The target was a DUF551 domain-containing protein from Enterobacterales, possibly one domain of a longer chain. Its site combined short strands with neighbouring loops, and the binder was an antibody Fv.

Target sequence: MANDNNGWIRCDEQLPLANRRVLVTTIYGHVVEAIRLKGNSFNRYGKEVAATHWQDLPEPAKKGIGNGK

Starting design: VH: QVQLQESGPGLVKPSETLSLTCAVSGYSISGLSVFGWIRQPPGKGLEWIGSIHGDGSTHYNPSLKSRVTISVDTSKNQFSLKLSSVTAADTAVYYCAGLRFGRFHFDNWGQGTLVTVSS VL: QSVLTQPPSVSAAPGQKVTISCSGSSSDIEGLKISWYQQLPGTAPKKLIYDNNKRASGIPDRFSGSKSGTSATLGITGLQTGDEADYYCGTVMFNGTFVFGGGTKLEIK

This is the structural model for those sequences.
């Protein structure tokens, strides 16, 4: 498991399953959500994303967690 | 403190290859380094040609991609541009410029070098 | 191919203010960081504004940047004759291409 880099997985070592929504890091360091398409490409709103790394989306925040004020 | 300096021939014949080098000073090229080539025809705007990371990975302007090669030589702390099959439309001032991974703007620019394609 | 569109020129008198627009044609621009570059006559461009609204080191606060939706604006107040230059906006697209606006010539009359 390649998680020494804050859970980021190199796209040249392992790709997510096709059609999986993931976070990606682009070649310039943007962090955005994208969908892995068949082949080795990533897509966001119908446009190519030049991704080098990916990770799974976090679980949603839990309701009602806060300072209790 | 970071300085970029372009060098290469100022005159290139049509159909030949334009070849430029950018020397980097002020730090050693690393995997976080990103360098770009940008050109400007006389009296016109800026056009990004392509970029290279310190690890050698590249990304090119789609309109030029078939004619462009950008490379890095970390032992010489330099990166280079080759643009093949030039025409008069490739006459421009050529700039090298740098940024770092995680930044989305060019921080440092070379002074530029005019390359004229004669014919 | 105008991903970023700028007016070709603007003009104003010394001491006045001017704005220069940079209009993005792609909705992706909404999530991107816009930079501005100043190119004085006969010189290389230099960084002026980055990350939409942050001034580069040494840039006086009469230069400002803002962004709303897919449009960015460079503002310059207290215009001086030394501000006469070409101004370019730019950004990196998610597909890895860097784009510049067409440039705006500022004339001080």
């Amino acid at each position: 498991m390649a998680n020494d880099n804050n859970g980021w997985i190199r796209c040249d070592e392992q790709l997510p399953l096709a059609n999986r929504r993931v976070l990606v890091t682009t070649i310039y360091g943007h962090v955005v959500e994208a969908i892995r398409l068949k082949g080795n490409s990533f897509n966001r709103y119908g446009k190519e994303v030049a991704a080098t790394h990916w990770q799974d989306l976090p679980e949603p925040a839990k309701k009602g967690i806060g300072n209790g004020k | 403190q970071v300085q970029l300096q372009e060098s290469g021939p100022g005159l290139v014949k049509p159909s030949e290859t334009l070849s430029l080098t950018c020397a980097v000073s002020g730090y050693s090229i690393s995997g976080l380094s990103v360098f770009g080539w940008i050109r400007q025809p006389p009296g016109k705007g800026l056009e990004w040609i392509g970029s290279i990371h310190g690890d050698g990975s590249t990304h090119y302007n789609p309109s030029l991609k078939s004619r462009v090669t950008i490379s890095v030589d970390t032992s010489k702390n330099q990166f280079s541009l080759k643009l093949s099959s030039v025409t008069a439309a490739d006459t421009a001032v050529y700039y090298c410029a740098g940024l770092r991974f995680g930044r989305f703007h060019f921080d440092n620019w070379g002074q530029g070098t005019l390359v004229t394609v004669s014919s | 191919q105008s991903v970023l569109t700028q007016p070709p020129s603007v003009s104003a008198a010394p001491g006045q203010k001017v704005t220069i627009s940079c209009s993005g044609s792609s909705s992706d621009i909404e999530g991107l960081k816009i930079s501005w570059y100043q190119q004085l006559p006969g010189t290389a461009p230099k960084k002026l504004i980055y990350d939409n609204n942050k001034r580069a080191s040494g840039i006086p606060d009469r230069f400002s940047g803002s962004k709303s939706g897919t449009s960015a604006t460079l503002g310059i107040t207290g215009l001086q004759t030394g501000d006469e230059a070409d101004y370019y906006c730019g950004t990196v697209m998610f597909n890895g291409t860097f784009v510049f606006g067409g440039g705006t010539k500022l004339e001080i009359k």

Numbering is sequential along each chain rather than by an antibody scheme. H: and L: mark the binder's heavy and light chains, and residues without a prefix belong to the target. Every structure here was modelled, and every binding outcome is a prediction drawn from those models, not a measurement.

The site ran from Thr25 to Val32, including a loop at Ile27 and Tyr28, and took in a second loop region at Arg44 and Lys47 to Ala50. In the starting design, the first running best, the heavy-chain loops and CDR-L3 surrounded Tyr28, while the light chain also reached His30 and the second region.

Applied to the running best, L:L32I with L:G96P was predicted to disfavor binding strongly. L:Leu32 had only grazed His30, but the backbone of L:Gly96, in CDR-L3, had hydrogen-bonded to Tyr28. The mutant could not be placed on the target with confidence. Proline lacks an amide hydrogen and restricts the backbone, so it may have spoiled that bond, though the two mutations were not separated.

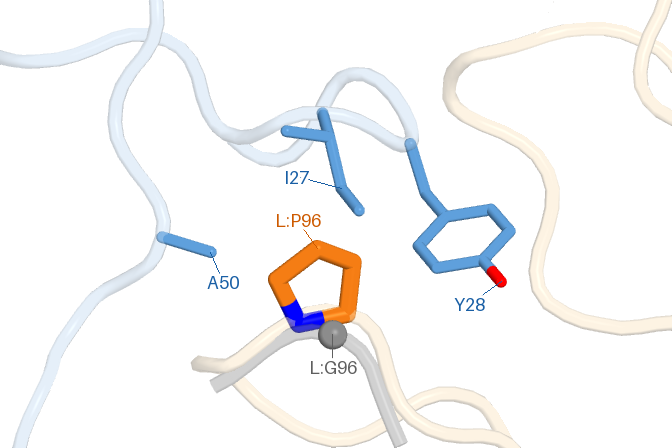
L:G96P overlaid on the earlier pose near Ile27, Tyr28 and Ala50, with the old side chain in gray, the new in orange and target residues in blue. In every panel, a dashed line is a polar contact in that particular model; the text goes by what most predictions agree on, which may be fewer bonds.

Predicted affinity for H:G102L with H:F104P was severely compromised. In CDR-H3, H:Gly102 had made a backbone-to-backbone hydrogen bond with Tyr28, and H:Phe104 had lain against Tyr28, Gly29 and His30. No reliable pose emerged. Leucine could have crowded the close backbone approach, while proline removed a broad aromatic surface.

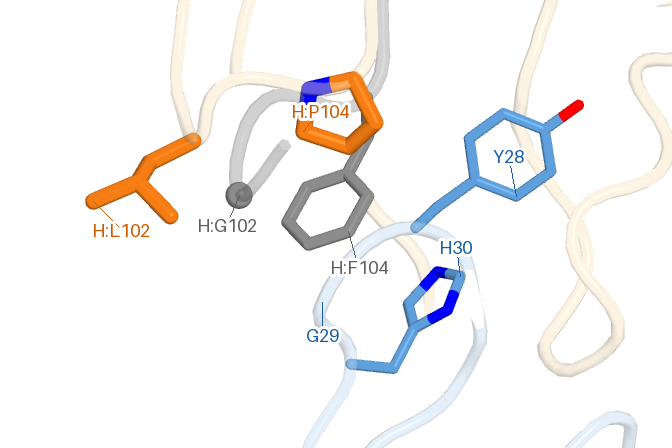
H:G102L and H:F104P overlaid on the earlier pose beside Tyr28, Gly29 and His30.

Between the running best and the L:L32P, L:F94L mutant, the better predicted binder was the running best, by far. L:Phe94 in CDR-L3 had packed against His30, Val32 and Arg44, with its backbone bonded to that of Ala50. The mutant's placement was uncertain. Leucine may have been unable to span both parts of the site, or proline may have distorted CDR-L1.

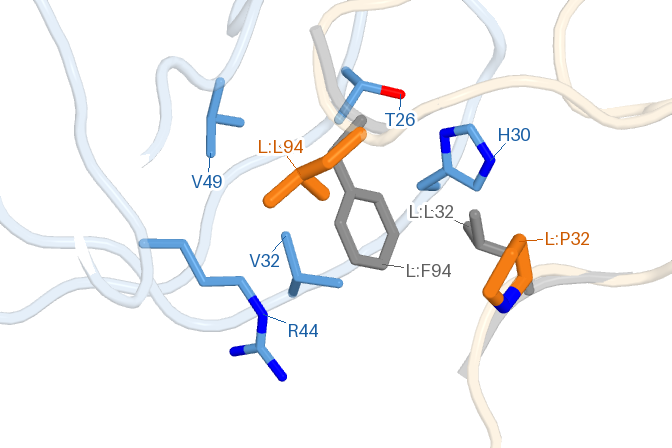
L:F94L and L:L32P overlaid on the earlier pose near Thr26, His30, Val32, Arg44 and Val49.

Computationally, the binder carrying L:S26R and L:L32A bound much less favorably than the running best. L:Ser26 in CDR-L1 had hydrogen-bonded to Lys47, so arginine put a positive charge where a cation's partner had been. Alanine shortened the side chain beside His30. Either could explain why no dependable complex was found.

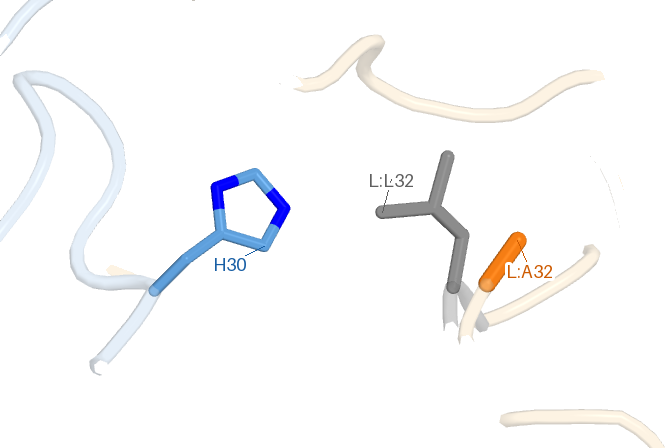
L:L32A overlaid on the earlier pose next to His30.

Introducing H:L99G and L:S26T weighed heavily against predicted binding, and the model settled on no convincing pose. H:Leu99 in CDR-H3 had packed against Tyr28, and glycine removed that side chain altogether. Threonine retained a hydroxyl that might have served Lys47, making the lost leucine the likelier cause, though this was not isolated.

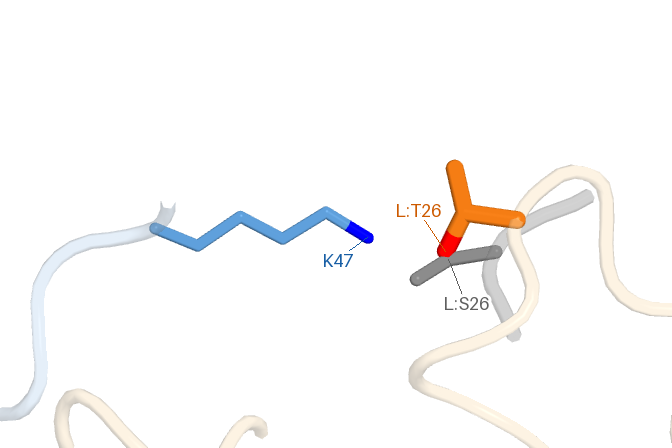
L:S26T overlaid on the earlier pose next to Lys47.

For L:N95R alone, predicted affinity was compromised. L:Asn95 in CDR-L3 had merely brushed Glu48, Val49 and Ala50, yet the mutant had no trustworthy pose. Although Glu48 offered an opposite charge, Arg44 and Lys47 were also nearby, and a long cation may have been crowded or repelled there.

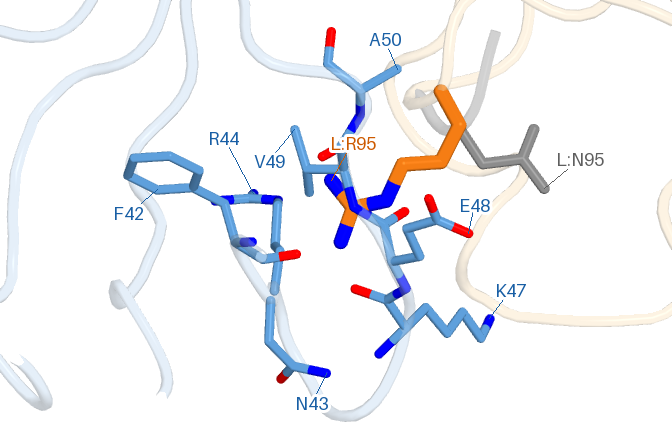
L:N95R overlaid on the earlier pose near Arg44, Lys47, Glu48, Val49 and Ala50.

Set against the H:L99V, L:G96Q mutant, the running best was much the stronger predicted binder. Both positions had served Tyr28, H:Leu99 by packing and L:Gly96 through its backbone. The new complex could not be modelled confidently. Valine may have fallen short of the ring, and glutamine, like proline earlier, may not have fitted where glycine had.

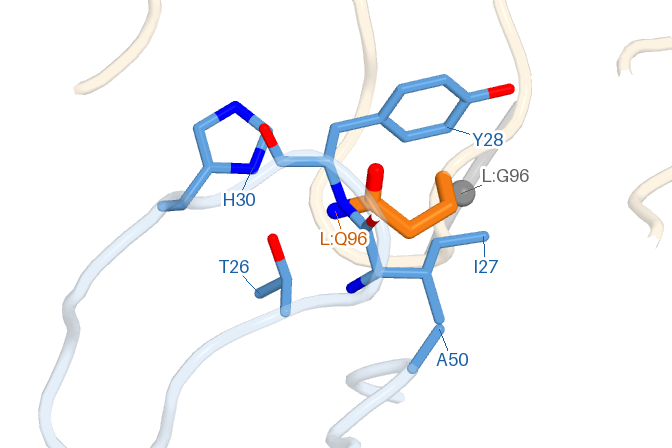
L:G96Q overlaid on the earlier pose near Ile27, Tyr28, His30 and Ala50.

In the model, the binder with H:V34I and L:N95S bound more favorably than the running best. H:Ile34 in CDR-H1 packed against Tyr28 as valine had, its extra carbon perhaps filling the space better. L:Ser95 stayed in light contact with Glu48 to Ala50, and elsewhere L:Asp28 gained a salt bridge with Arg44. Neither mutation could be credited alone, and both were carried forward in the new running best.

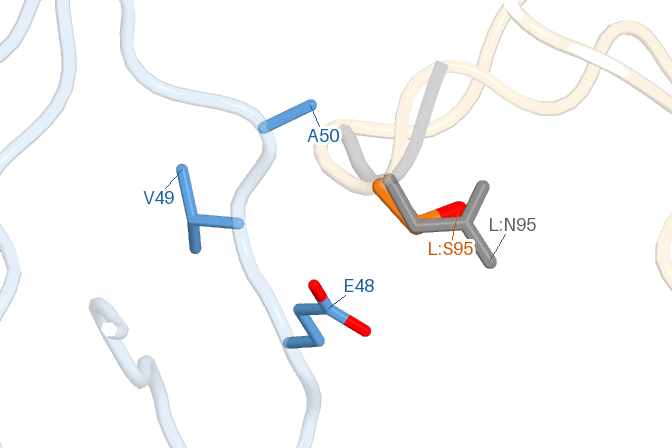
L:N95S beside Glu48, Val49 and Ala50.

On that background, H:G102M with L:F94W was expected to disfavor binding sharply. H:Gly102 had retained its backbone bond to Tyr28, and L:Phe94 had by then added Val49 to its packing partners. The mutant yielded no credible pose. Both replacements added bulk at close contacts, which suggested crowding at one or both.

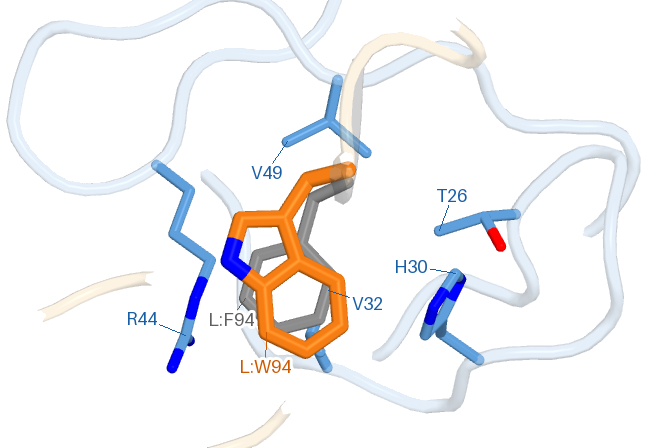
L:F94W near Thr26, His30, Val32, Arg44 and Val49.

With H:H59K and H:F101N, computed affinity fell steeply, and the binding mode became uncertain. H:His59 in CDR-H2 had rested on Ile27, while H:Phe101 in CDR-H3 had covered Ile27, Tyr28 and Gly29. Exchanging these rings for a flexible cation and a small amide probably left that largely nonpolar surface poorly covered.

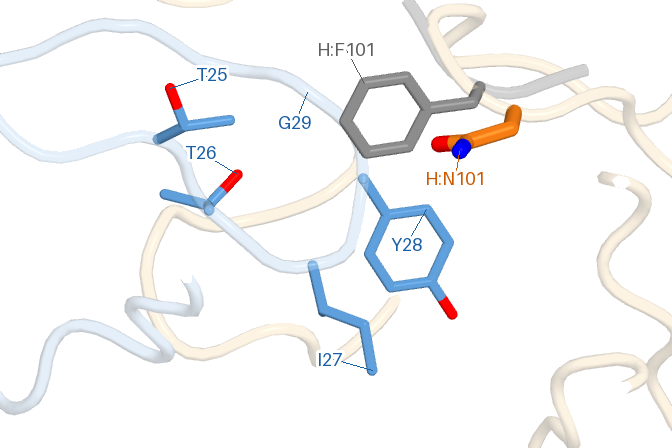
H:F101N beside the target stretch from Thr25 to Gly29.

Of the running best and the H:H59Y, L:V92A mutant, the better predicted binder was the mutant. H:Tyr59 kept the packing on Ile27 and also reached Ala50, as a longer aromatic side chain might. In CDR-L3, L:Ala92 gave up valine's packing on His30 but still contacted Tyr28 and kept the backbone hydrogen bond to His30. Elsewhere, L:Asp28 switched its salt bridge from Arg44 to Lys47, and L:Phe94 lost Val49. The benefit could not be divided between the mutations, and both joined the running best.

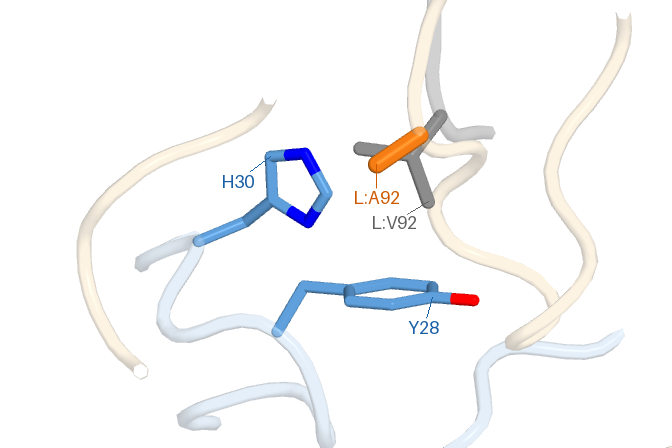
L:V92A next to Tyr28 and His30.

The binder bearing H:F104H and L:A92W was computed to bind far less well than the running best. H:Phe104 and L:Ala92 had both lain against Tyr28 and engaged His30. With no secure pose to inspect, the cause remained an inference: histidine offered a smaller, more polar ring, and tryptophan probably overfilled a space that had accepted alanine and valine.

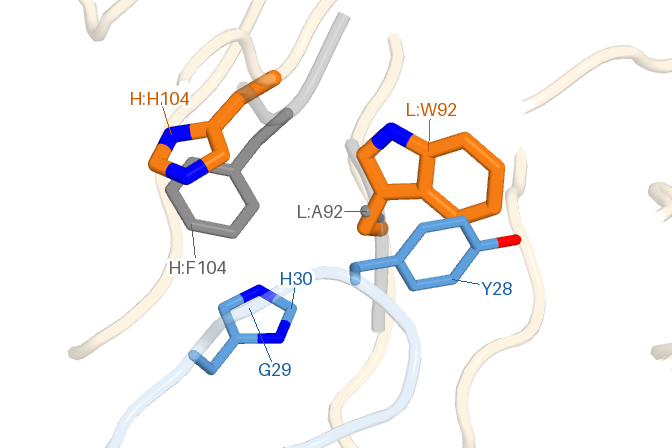
H:F104H and L:A92W overlaid on the earlier pose beside Tyr28, Gly29 and His30.

Added to the running best, H:F104Y and L:S95R were predicted to harm binding greatly, leaving the pose unresolved. Tyrosine put a hydroxyl on the ring that had covered Tyr28 to His30. However, arginine at L:95, beside Glu48 to Ala50, had already been unfavorable by itself, so this mutant said little about the tyrosine.

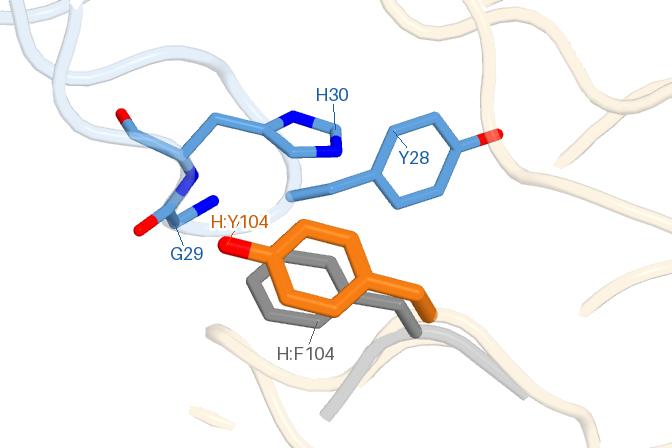
H:F104Y overlaid on the earlier pose beside Tyr28, Gly29 and His30.

Modelled affinity for L:S27T with L:S95G was badly compromised, and no well-defined complex emerged. L:Ser27 in CDR-L1 had scarcely reached Lys47, and L:Ser95 had only skimmed Glu48 to Ala50. Such faint contacts did not explain the loss, although a change in loop shape or flexibility was possible.

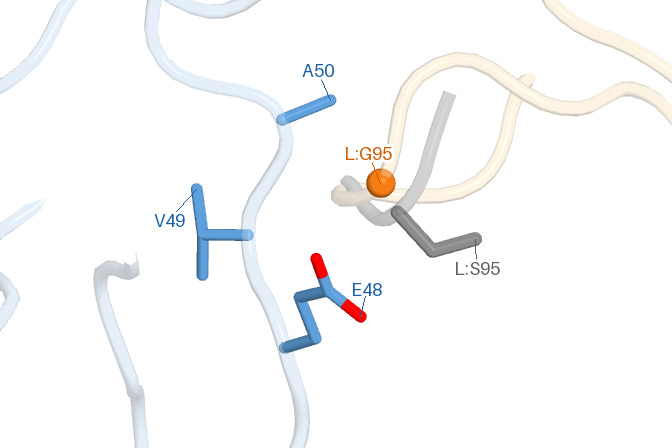
L:S95G overlaid on the earlier pose near Glu48, Val49 and Ala50.

Between the H:Y59R, L:A92D mutant and the running best, the prediction favored the running best by a wide margin. H:Tyr59 had packed against Ile27 and Ala50, and L:Ala92 against Tyr28. The mutant could not be positioned reliably. Both mutations placed charges at packing contacts, where shedding water was probably costly.

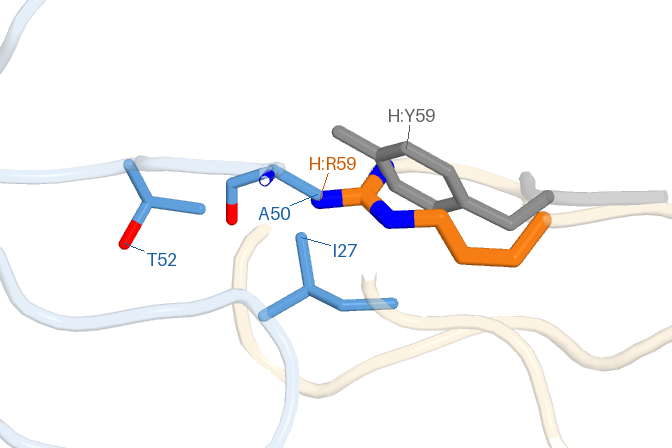
H:Y59R overlaid on the earlier pose near Ile27, Ala50 and Thr52.

Computationally, the binder carrying H:L99M and L:A92V bound far less favorably than the running best. H:Met99 still packed against Tyr28, and L:Val92 recovered packing on His30 while keeping the backbone bond. Elsewhere, H:Ser51 gained contact with Tyr28 and H:Phe101 lost contact with Thr25. These modest shifts did not account for so large a drop. Valine had been tolerated earlier, which cast suspicion on methionine without isolating it.

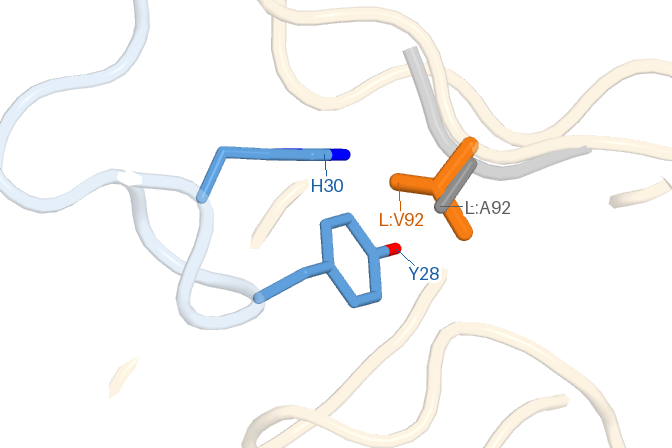
L:A92V next to Tyr28 and His30.

Applied to the running best, L:T97D was predicted to favor binding. This CDR-L3 position had only marginal contact with Tyr28, whether as threonine or aspartate, but L:Phe94 regained its packing on Val49. Direct contacts did not explain the gain, and aspartate may have acted through the loop's conformation. The mutant became the running best.

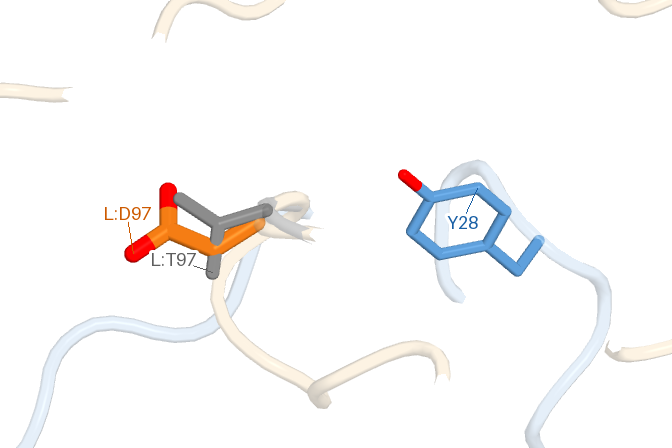
L:T97D near Tyr28.

Predicted affinity for H:H53L was essentially unaltered. H:His53 in CDR-H2 had packed against Ile27 and hydrogen-bonded to its backbone, whereas leucine kept only the packing. Either the bond contributed little or a more hydrophobic contact made up for it. The running best retained histidine.

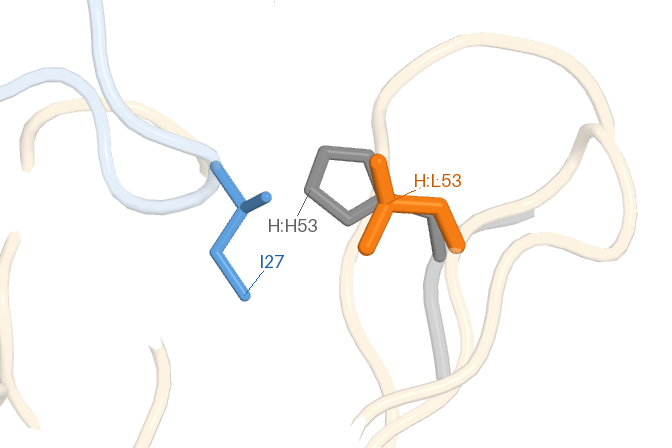
H:H53L next to Ile27.

The best design overall carried H:V34I, H:H59Y, L:V92A, L:N95S and L:T97D. Its interface was modelled with confidence, and it was predicted to bind far better than the starting design.

Final design: VH: QVQLQESGPGLVKPSETLSLTCAVSGYSISGLSIFGWIRQPPGKGLEWIGSIHGDGSTYYNPSLKSRVTISVDTSKNQFSLKLSSVTAADTAVYYCAGLRFGRFHFDNWGQGTLVTVSS VL: QSVLTQPPSVSAAPGQKVTISCSGSSSDIEGLKISWYQQLPGTAPKKLIYDNNKRASGIPDRFSGSKSGTSATLGITGLQTGDEADYYCGTAMFSGDFVFGGGTKLEIK

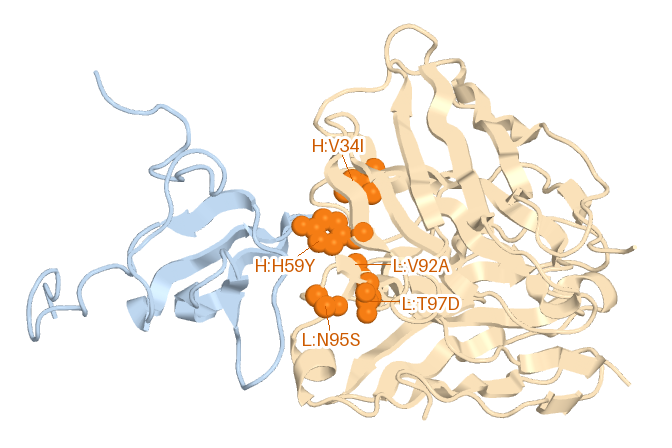
The whole final complex, with the target in pale blue, the binder in pale orange and side chains that differ from the start as orange spheres.

Above all, the predictions favored a close enclosure of Tyr28. That meant aliphatic side chains at H:Ile34 and H:Leu99, aromatic rings at H:Phe101 and H:Phe104, a small nonpolar residue at L:92, and glycines at H:102 and L:96 whose backbones bonded to the target. Ile27 was well served by tyrosine at H:59, which also reached Ala50, and by either histidine or leucine at H:53. L:Phe94 linked His30 and Val32 to the second loop region, with L:Leu32 also packing on His30. At the edge, Lys47 was met by a hydroxyl at L:Ser26 and a carboxylate at L:Asp28. The favored light chain also had serine at L:95 and aspartate at L:97, though neither made much direct contact.

The predictions argued against arginine at L:95 most directly. They also disfavored mutants that replaced the interface glycines, put proline into the binding loops, introduced charge at packing positions, or altered H:Leu99 or the contacting phenylalanines. Because those mutations all came in pairs, they supported keeping this arrangement as a whole more firmly than any rule for a single position.